# Mutating a nanobody against the antirestriction protein ArdR

How does a binder grip a surface where charged side chains, exposed backbone and hydrophobic groups lie side by side? This site on the bacterial antirestriction protein ArdR poses that problem. Covering its nonpolar parts also takes water away from nearby polar groups, which then need well-placed hydrogen-bond partners.

Target sequence: MTNAERASKWRSDNGYAGRGGVIVIFGGEVNGWVNELREPNHWRPGCIAVDESGREWQTRGGNAADGAVYWEPVKMAA

Starting nanobody (VHH): QVQLQESGGGLVQAGGSLRLSCAASGNTFSIRTMGWYRQAPGKEREFVAAIRSASNIYYADSVKGRFTISRDNAKNTVYLQMNSLKPEDTAVYYCASGALMYWGQGTQVTVSS

This is the structural model for those sequences.
Amino acid sequence: MTNAERASKWRSDNGYAGRGGVIVIFGGEVNGWVNELREPNHWRPGCIAVDESGREWQTRGGNAADGAVYWEPVKMAA
Amino acid sequence: QVQLQESGGGLVQAGGSLRLSCAASGNTFSIRTMGWYRQAPGKEREFVAAIRSASNIYYADSVKGRFTISRDNAKNTVYLQMNSLKPEDTAVYYCASGALMYWGQGTQVTVSS
Repeated sequence: MTNAERASKWRSDNGYAGRGGVIVIFGGEVNGWVNELREPNHWRPGCIAVDESGREWQTRGGNAADGAVYWEPVKMAA
Repeated sequence: QVQLQESGGGLVQAGGSLRLSCAASGNTFSIRTMGWYRQAPGKEREFVAAIRSASNIYYADSVKGRFTISRDNAKNTVYLQMNSLKPEDTAVYYCASGALMYWGQGTQVTVSS
């Protein structure tokens, strides 16, 4: 199951379809929804954020204790 | 609430150097990371460099050793020193806050062979 599929299923199951924002995934598990990307230090490195169009970003840098340093775009819609 | 303004782009020959600046103004209290991203025609926007502190600096593999990001907190300004420029570096360069909420308008960098 792709991250976009996980995010879409979670939105459908939890009433978040059409609400925008991003679904945050770590280790193949949905950790929740936020209304927009936030400073990356709120997450450990390796989290994936997925929006409703299927764009994806990944947290990079830093460590789990201090949080990540930046978001890297890893899948963008054309 | 936050405005980012890039400057320093231009036309330069391969092997040359440019220094980009990104001045931040407005309510910058919550901004921790600043970064540079770039987009070449027909390509997706890609990460270039990011800085949170002197010990938290990261670069894309394609620019390591050639580009240096730095930050002057007193001026709320982030810099990108670009050395040994290649035609592949041709792109619009954007600065962005760490949340990717605030972006500058972009500055064109063109590297001729």

Every structure and binding effect described here comes from a computer prediction, and none has been measured. Residues are numbered sequentially along each chain, without an antibody numbering scheme.

At the start, the binder's CDR1 meets target E39 and V69, CDR2 covers target V69 and Y70, and CDR3 lies against target E36, L37, R38 and W71. Framework residues extend the interface toward target P73 and M76. Each candidate is made from the current lead, initially this design, and compared with it.

## T33A/R52F

In CDR1, T33 hydrogen-bonds through its backbone to target E39, and both touches target V69 and bonds to its backbone. In CDR2, R52 bonds to the backbone of target A68 and rests on V69. Replacing them with alanine and phenylalanine is predicted to be severely damaging.

No reliable binding arrangement emerges. Neither new side chain can hydrogen-bond, a plausible cause, though their effects cannot be separated.

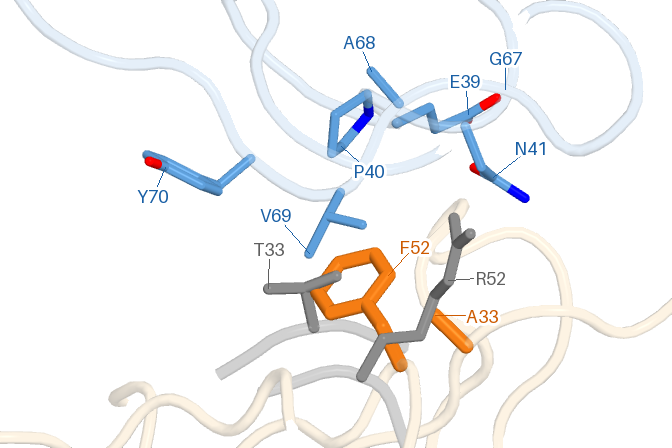
R52F and T33A near target E39, A68 and V69, with old side chains in gray, new ones in orange and target residues in blue. Here and below, any dashes link polar atoms that lie close in one sampled model; the description keeps to bonds found in a majority of the models.

## R32K/Y58L

R32 in CDR1 lies against target E39 and bonds to it through the binder backbone. Y58 in CDR2 covers target G61, V69 and Y70 and bonds to the backbone of G62. With lysine and leucine here, the candidate greatly underperforms in silico.

Its placement on ArdR is uncertain. Lysine preserves the charge, whereas leucine gives up both ring and hydroxyl, making Y58L the likelier cause.

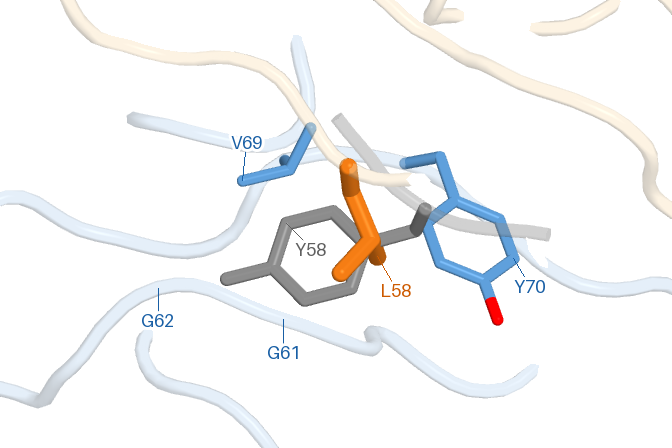
Y58L beside target G61, G62, V69 and Y70.

## T33S/S53D

T33, which links target E39 and V69, loses a methyl group, while S53 in CDR2, which has no lasting target contact, becomes acidic. The pair is predicted to be beneficial and is carried forward.

S33 retains the hydrogen bonds with less packing against target V69, and D53 makes no persistent contact. These contacts do not explain the gain.

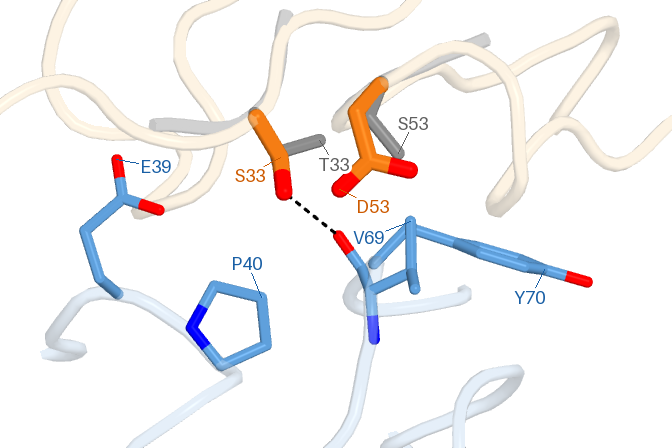
T33S and S53D with target E39, P40, V69 and Y70.

## S33N/G98A

Both mutations enlarge small residues: S33, bonded to target E39 and V69, and G98 in CDR3, which only grazes target E39, P40 and W71. The result is a large predicted loss.

A98 now presses on target P40, N33 touches target V69 and keeps that bond, and framework E44 gains contact with target M76. However, binder positions 32 and 33 both let go of E39. The added bulk may push CDR1 away from this glutamate.

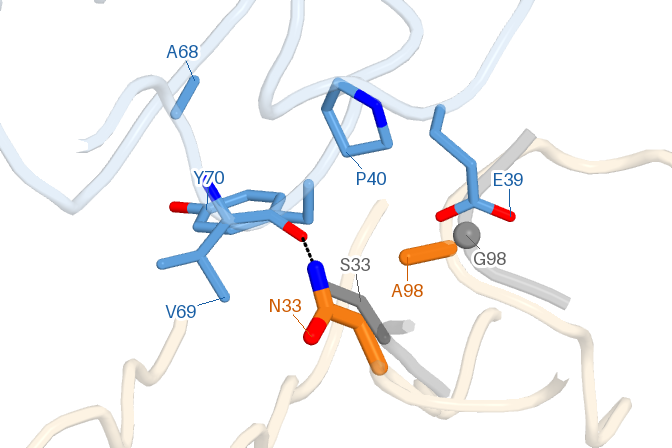
S33N and G98A near target E39, P40 and V69.

## S30E/I31Y/R32H

This candidate rewrites a stretch of CDR1, where S30 and I31 brush target E39 and R32 holds it by packing and a backbone bond. The combination is predicted to be deleterious.

E30 and Y31 find no steady partner. H32 still touches target E39, but the backbone bonds from binder positions 32 and 33 disappear. Adding an acid and removing a positive charge probably makes the loop less hospitable to a glutamate.

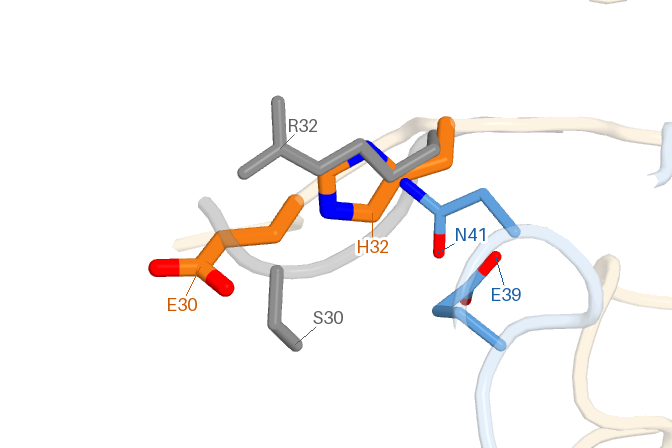
R32H and S30E with target E39 and N41.

## I31F/S33G/G98Q

I31, at the fringe of target E39, becomes aromatic, and S33 gives up the side chain that bonds to target V69. G98, close to target E39, P40 and W71, becomes glutamine. Together they are predicted to be highly damaging.

No trustworthy complex is obtained. Glutamine may crowd the interface, while glycine at 33 removes a hydroxyl and may loosen CDR1.

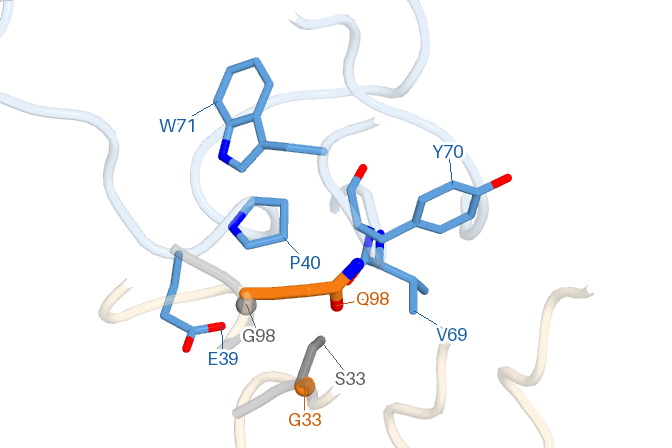
G98Q and S33G overlaid on the earlier design's pose, near target E39, P40, V69 and W71.

## S30P/A50N

Proline replaces S30, which lightly touches target E39, and asparagine replaces A50, which sits against target Y70 from CDR2. This candidate underperforms by a wide margin in silico.

Its contacts cannot be assigned with confidence. A larger, polar amide may fit poorly where a methyl group meets the target's ring, and proline could distort CDR1.

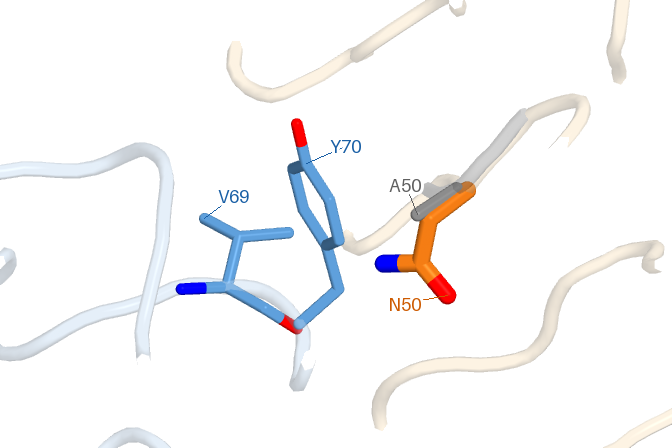
A50N superimposed on the earlier design's pose, beside target V69 and Y70.

## S30N/A99S

S30, on the edge of target E39, now becomes asparagine, and A99 in CDR3, which rests on target R38, acquires a hydroxyl. The change is predicted to be advantageous, and this candidate becomes the current lead.

N30 still only skims E39, and S99 stays against R38. Small polar groups may suit this charged stretch of the target, but the contacts reveal no clear cause.

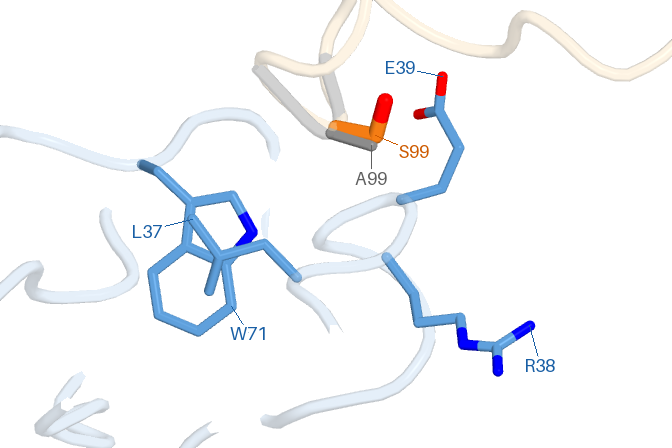
A99S among target L37, R38, E39 and W71.

## N30A/R32K

Alanine replaces N30, a marginal neighbor of target E39, and lysine replaces R32, which touches and bonds to that glutamate. The pair is predicted to be neutral, so the current lead stays.

K32 reproduces arginine's contacts, and A30 remains peripheral. Because the hydrogen bond comes from the binder's backbone, another long, positive side chain can apparently serve. This also strengthens the case against Y58L in R32K/Y58L.

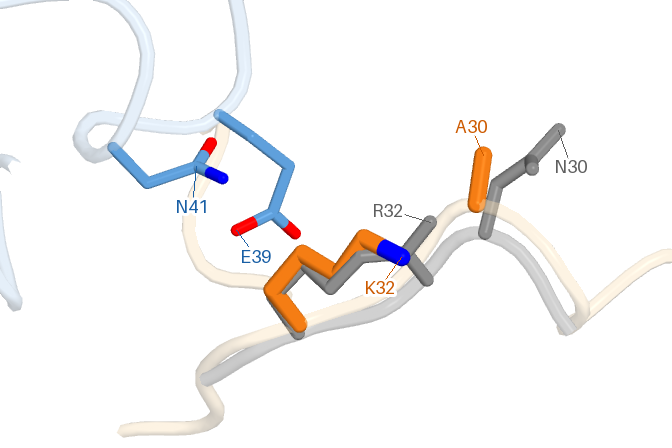
R32K and N30A near target E39 and N41.

## R32P/Y58F/G98T

R32, bonded to target E39, becomes proline, and Y58 loses the hydroxyl that reaches target G62. G98, in faint contact with target R38, E39, P40 and W71, becomes threonine. The predicted loss is large.

T98 bonds to the backbone of target V69 and W71 and touches Y70, while F58 keeps its packing without the G62 bond. Binder S99 shifts from target R38 to E39, and M101 leaves target E36. The CDR1 backbone bonds to E39 vanish, consistent with proline's lack of an amide hydrogen. The new bonds apparently cannot make up for what is lost.

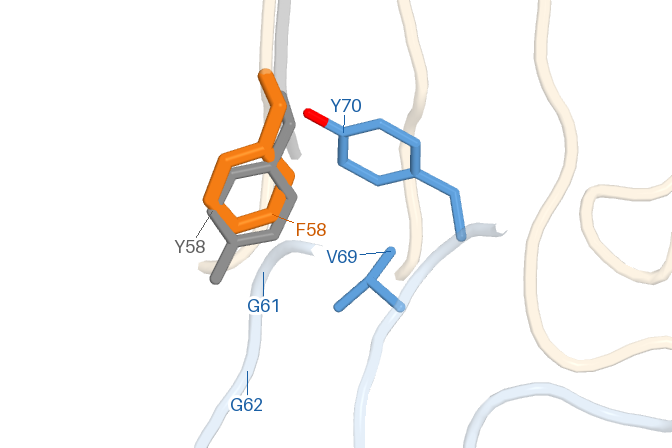
Y58F with target G61, G62, V69 and Y70.

## L100F/M101N

In CDR3, L100 nestles against target L37 and W71, and M101 leans on target E36. With phenylalanine and asparagine in their places, the candidate underperforms in silico.

F100 keeps the same partners, but N101 hardly reaches target E36 and L37. Binder S99 gains contact with target E39 as S33 loses its bond to it. A bulkier ring may shift the binder enough to disturb CDR1, although N101 could also contribute.

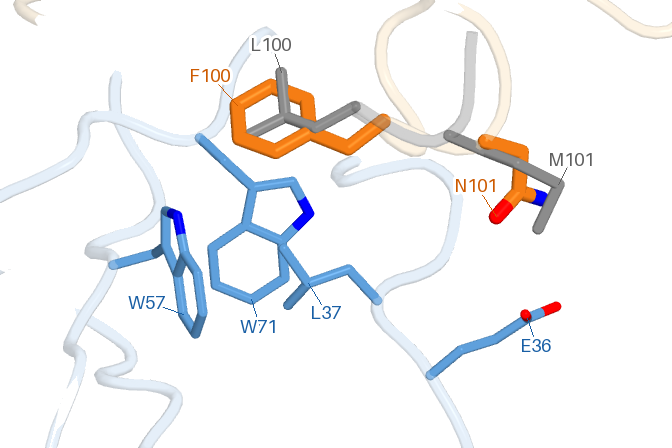
L100F and M101N near target E36, L37, W57 and W71.

## R32K/S33T/M101A

Conservative mutations alter R32, which holds target E39, and S33, which bonds to E39 and V69 and in the current lead also packs against V69. Alanine trims M101, the neighbor of target E36. The set yields a predicted gain and is carried forward.

K32 and T33 preserve their predecessors' contacts, while A101 has no stable partner. Packing on target E36 therefore seems dispensable, but the contacts do not show which mutation helps.

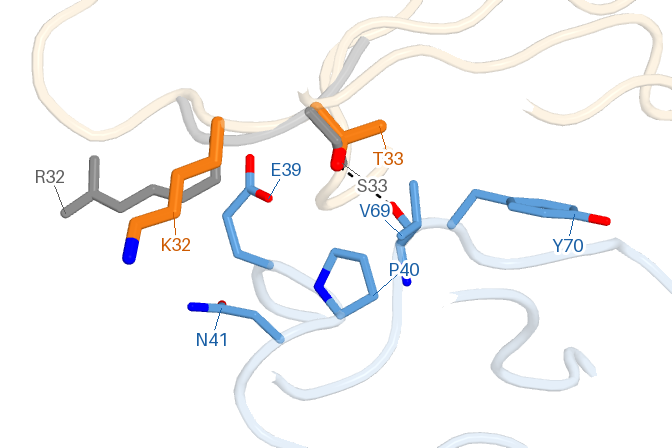
S33T and R32K beside target E39, P40 and V69.

## N30A/K32I/T33S

N30, just within reach of target E39, becomes alanine, and K32, bonded to it, becomes isoleucine. T33, bridging target E39 and V69, returns to serine. This is predicted to be strongly deleterious.

I32 touches E39 and S33 holds V69, but neither bonds to E39, while binder R52 gains a bond to the backbone of target D66. Since A30 and S33 are tolerated in earlier candidates, suspicion falls on isoleucine, whose uncharged, branched side chain may misalign the loop.

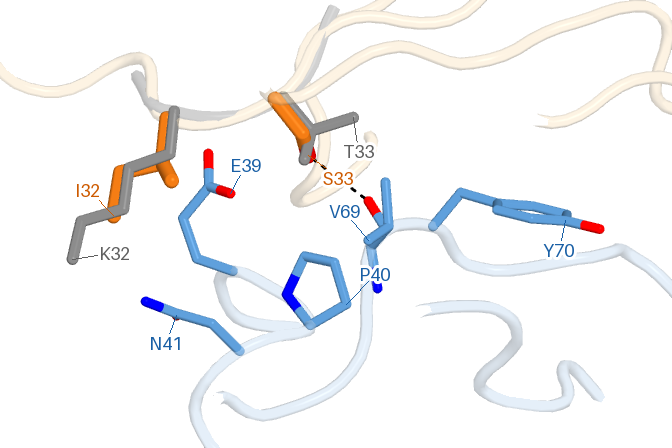
T33S and K32I with target E39, N41 and V69.

## N56V/G98Y

N56 in CDR2, which touches target V69, becomes valine. G98, lying loosely beside target R38, E39, P40 and W71, becomes tyrosine. The candidate underperforms badly in silico.

The prediction settles on no dependable complex. Every side chain tried at 98 accompanies a large loss, suggesting a need for glycine's small size or flexibility, though none is tested alone.

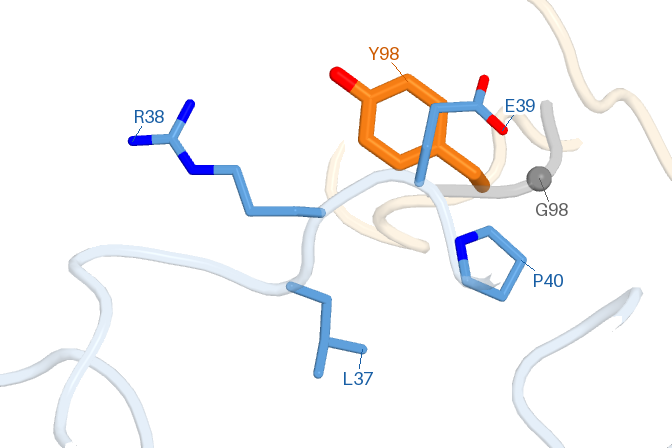
G98Y near target L37, R38, E39 and P40.

## Y58E/S99Y

Glutamate replaces Y58, whose ring spans target G61, V69 and Y70, and tyrosine replaces S99 next to target R38. A large predicted loss follows.

The binding geometry is unresolved. Putting a charge where a ring covers nonpolar surface is probably costly, and tyrosine may be too large for position 99.

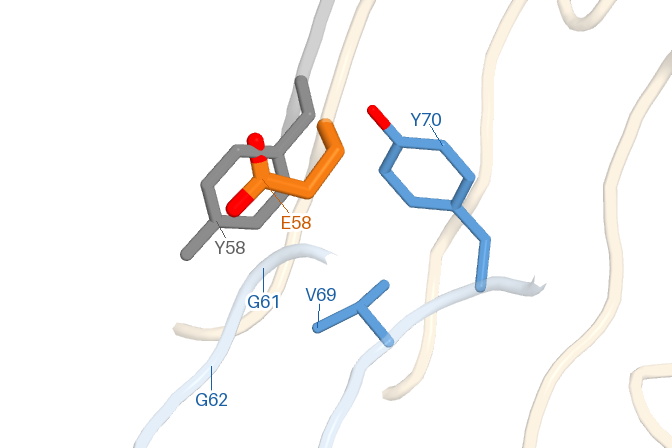
Y58E alongside target G61, G62, V69 and Y70.

## T33K/S99G

T33, the link between target E39 and V69, becomes lysine, and S99 loses the side chain resting on target R38. These mutations are predicted to be very damaging.

The binder cannot be placed reliably. Although lysine complements the target glutamate in charge, it probably cannot fit where a short hydroxyl-bearing side chain meets the target backbone.

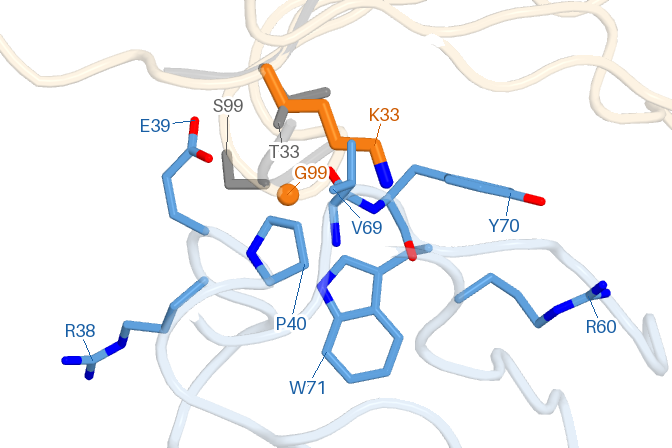
T33K and S99G laid onto the earlier design's pose, near target R38, E39 and V69.

## I31S/L100P

Serine replaces I31, in slight contact with target E39, and proline replaces L100, which lies against target L37 and W71. The pair is predicted to be severely deleterious.

P100 retains those partners and S99 gains a bond to the backbone of target L37, but S31 and K32 lose touch with E39. Proline may reshape CDR3, or I31 may be needed to support CDR1.

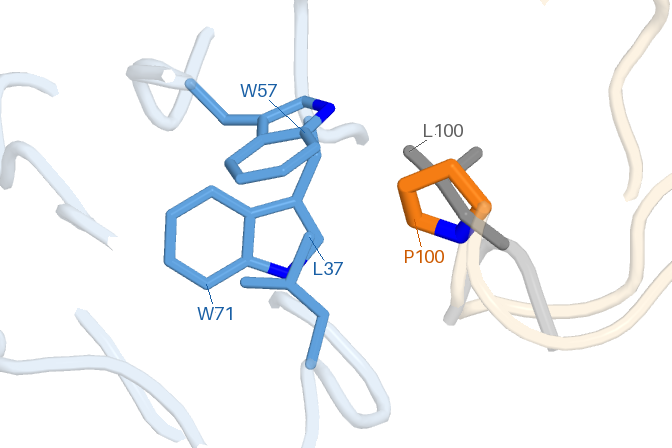
L100P with target L37, W57 and W71.

## The resulting design

The best design overall is the lead produced by R32K/S33T/M101A. Position 33 has returned to threonine, so the net change is S30N/R32K/S53D/A99S/M101A. It far outperforms the starting nanobody in silico, and its interface is predicted with confidence.

Final sequence: QVQLQESGGGLVQAGGSLRLSCAASGNTFNIKTMGWYRQAPGKEREFVAAIRDASNIYYADSVKGRFTISRDNAKNTVYLQMNSLKPEDTAVYYCASGSLAYWGQGTQVTVSS

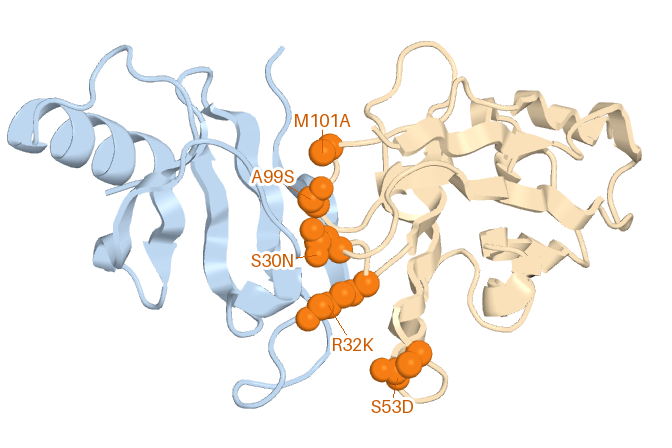
The whole final complex, with ArdR in pale blue, the binder in pale orange and side chains that differ from the start as orange spheres.

## What ArdR wants from a binder

The predictions favor a CDR1 whose backbone at positions 32 and 33 hydrogen-bonds to target E39. Every underperforming candidate with an interpretable structure loses some of this bonding. Lysine or arginine suits position 32, and threonine or serine suits 33, where a hydroxyl can reach the backbone of target V69.

Around target V69 and Y70, the favored designs keep a small A50 and both the ring and hydroxyl of Y58, alongside R52 and N56. In CDR3 they keep glycine at 98, a small residue such as serine at 99 against target R38, and leucine at 100 against target L37 and W71. Framework Y37, E44 and F47 also make contacts, but are never varied.

Binder positions 30, 53 and 101 are peripheral and appear to allow some change. The predictions argue against bulk at 33 or 98, replacement of Y58, proline in these loops, and loss of the long, positive side chain at 32. Because the mutations always come in groups, each of these preferences remains an inference.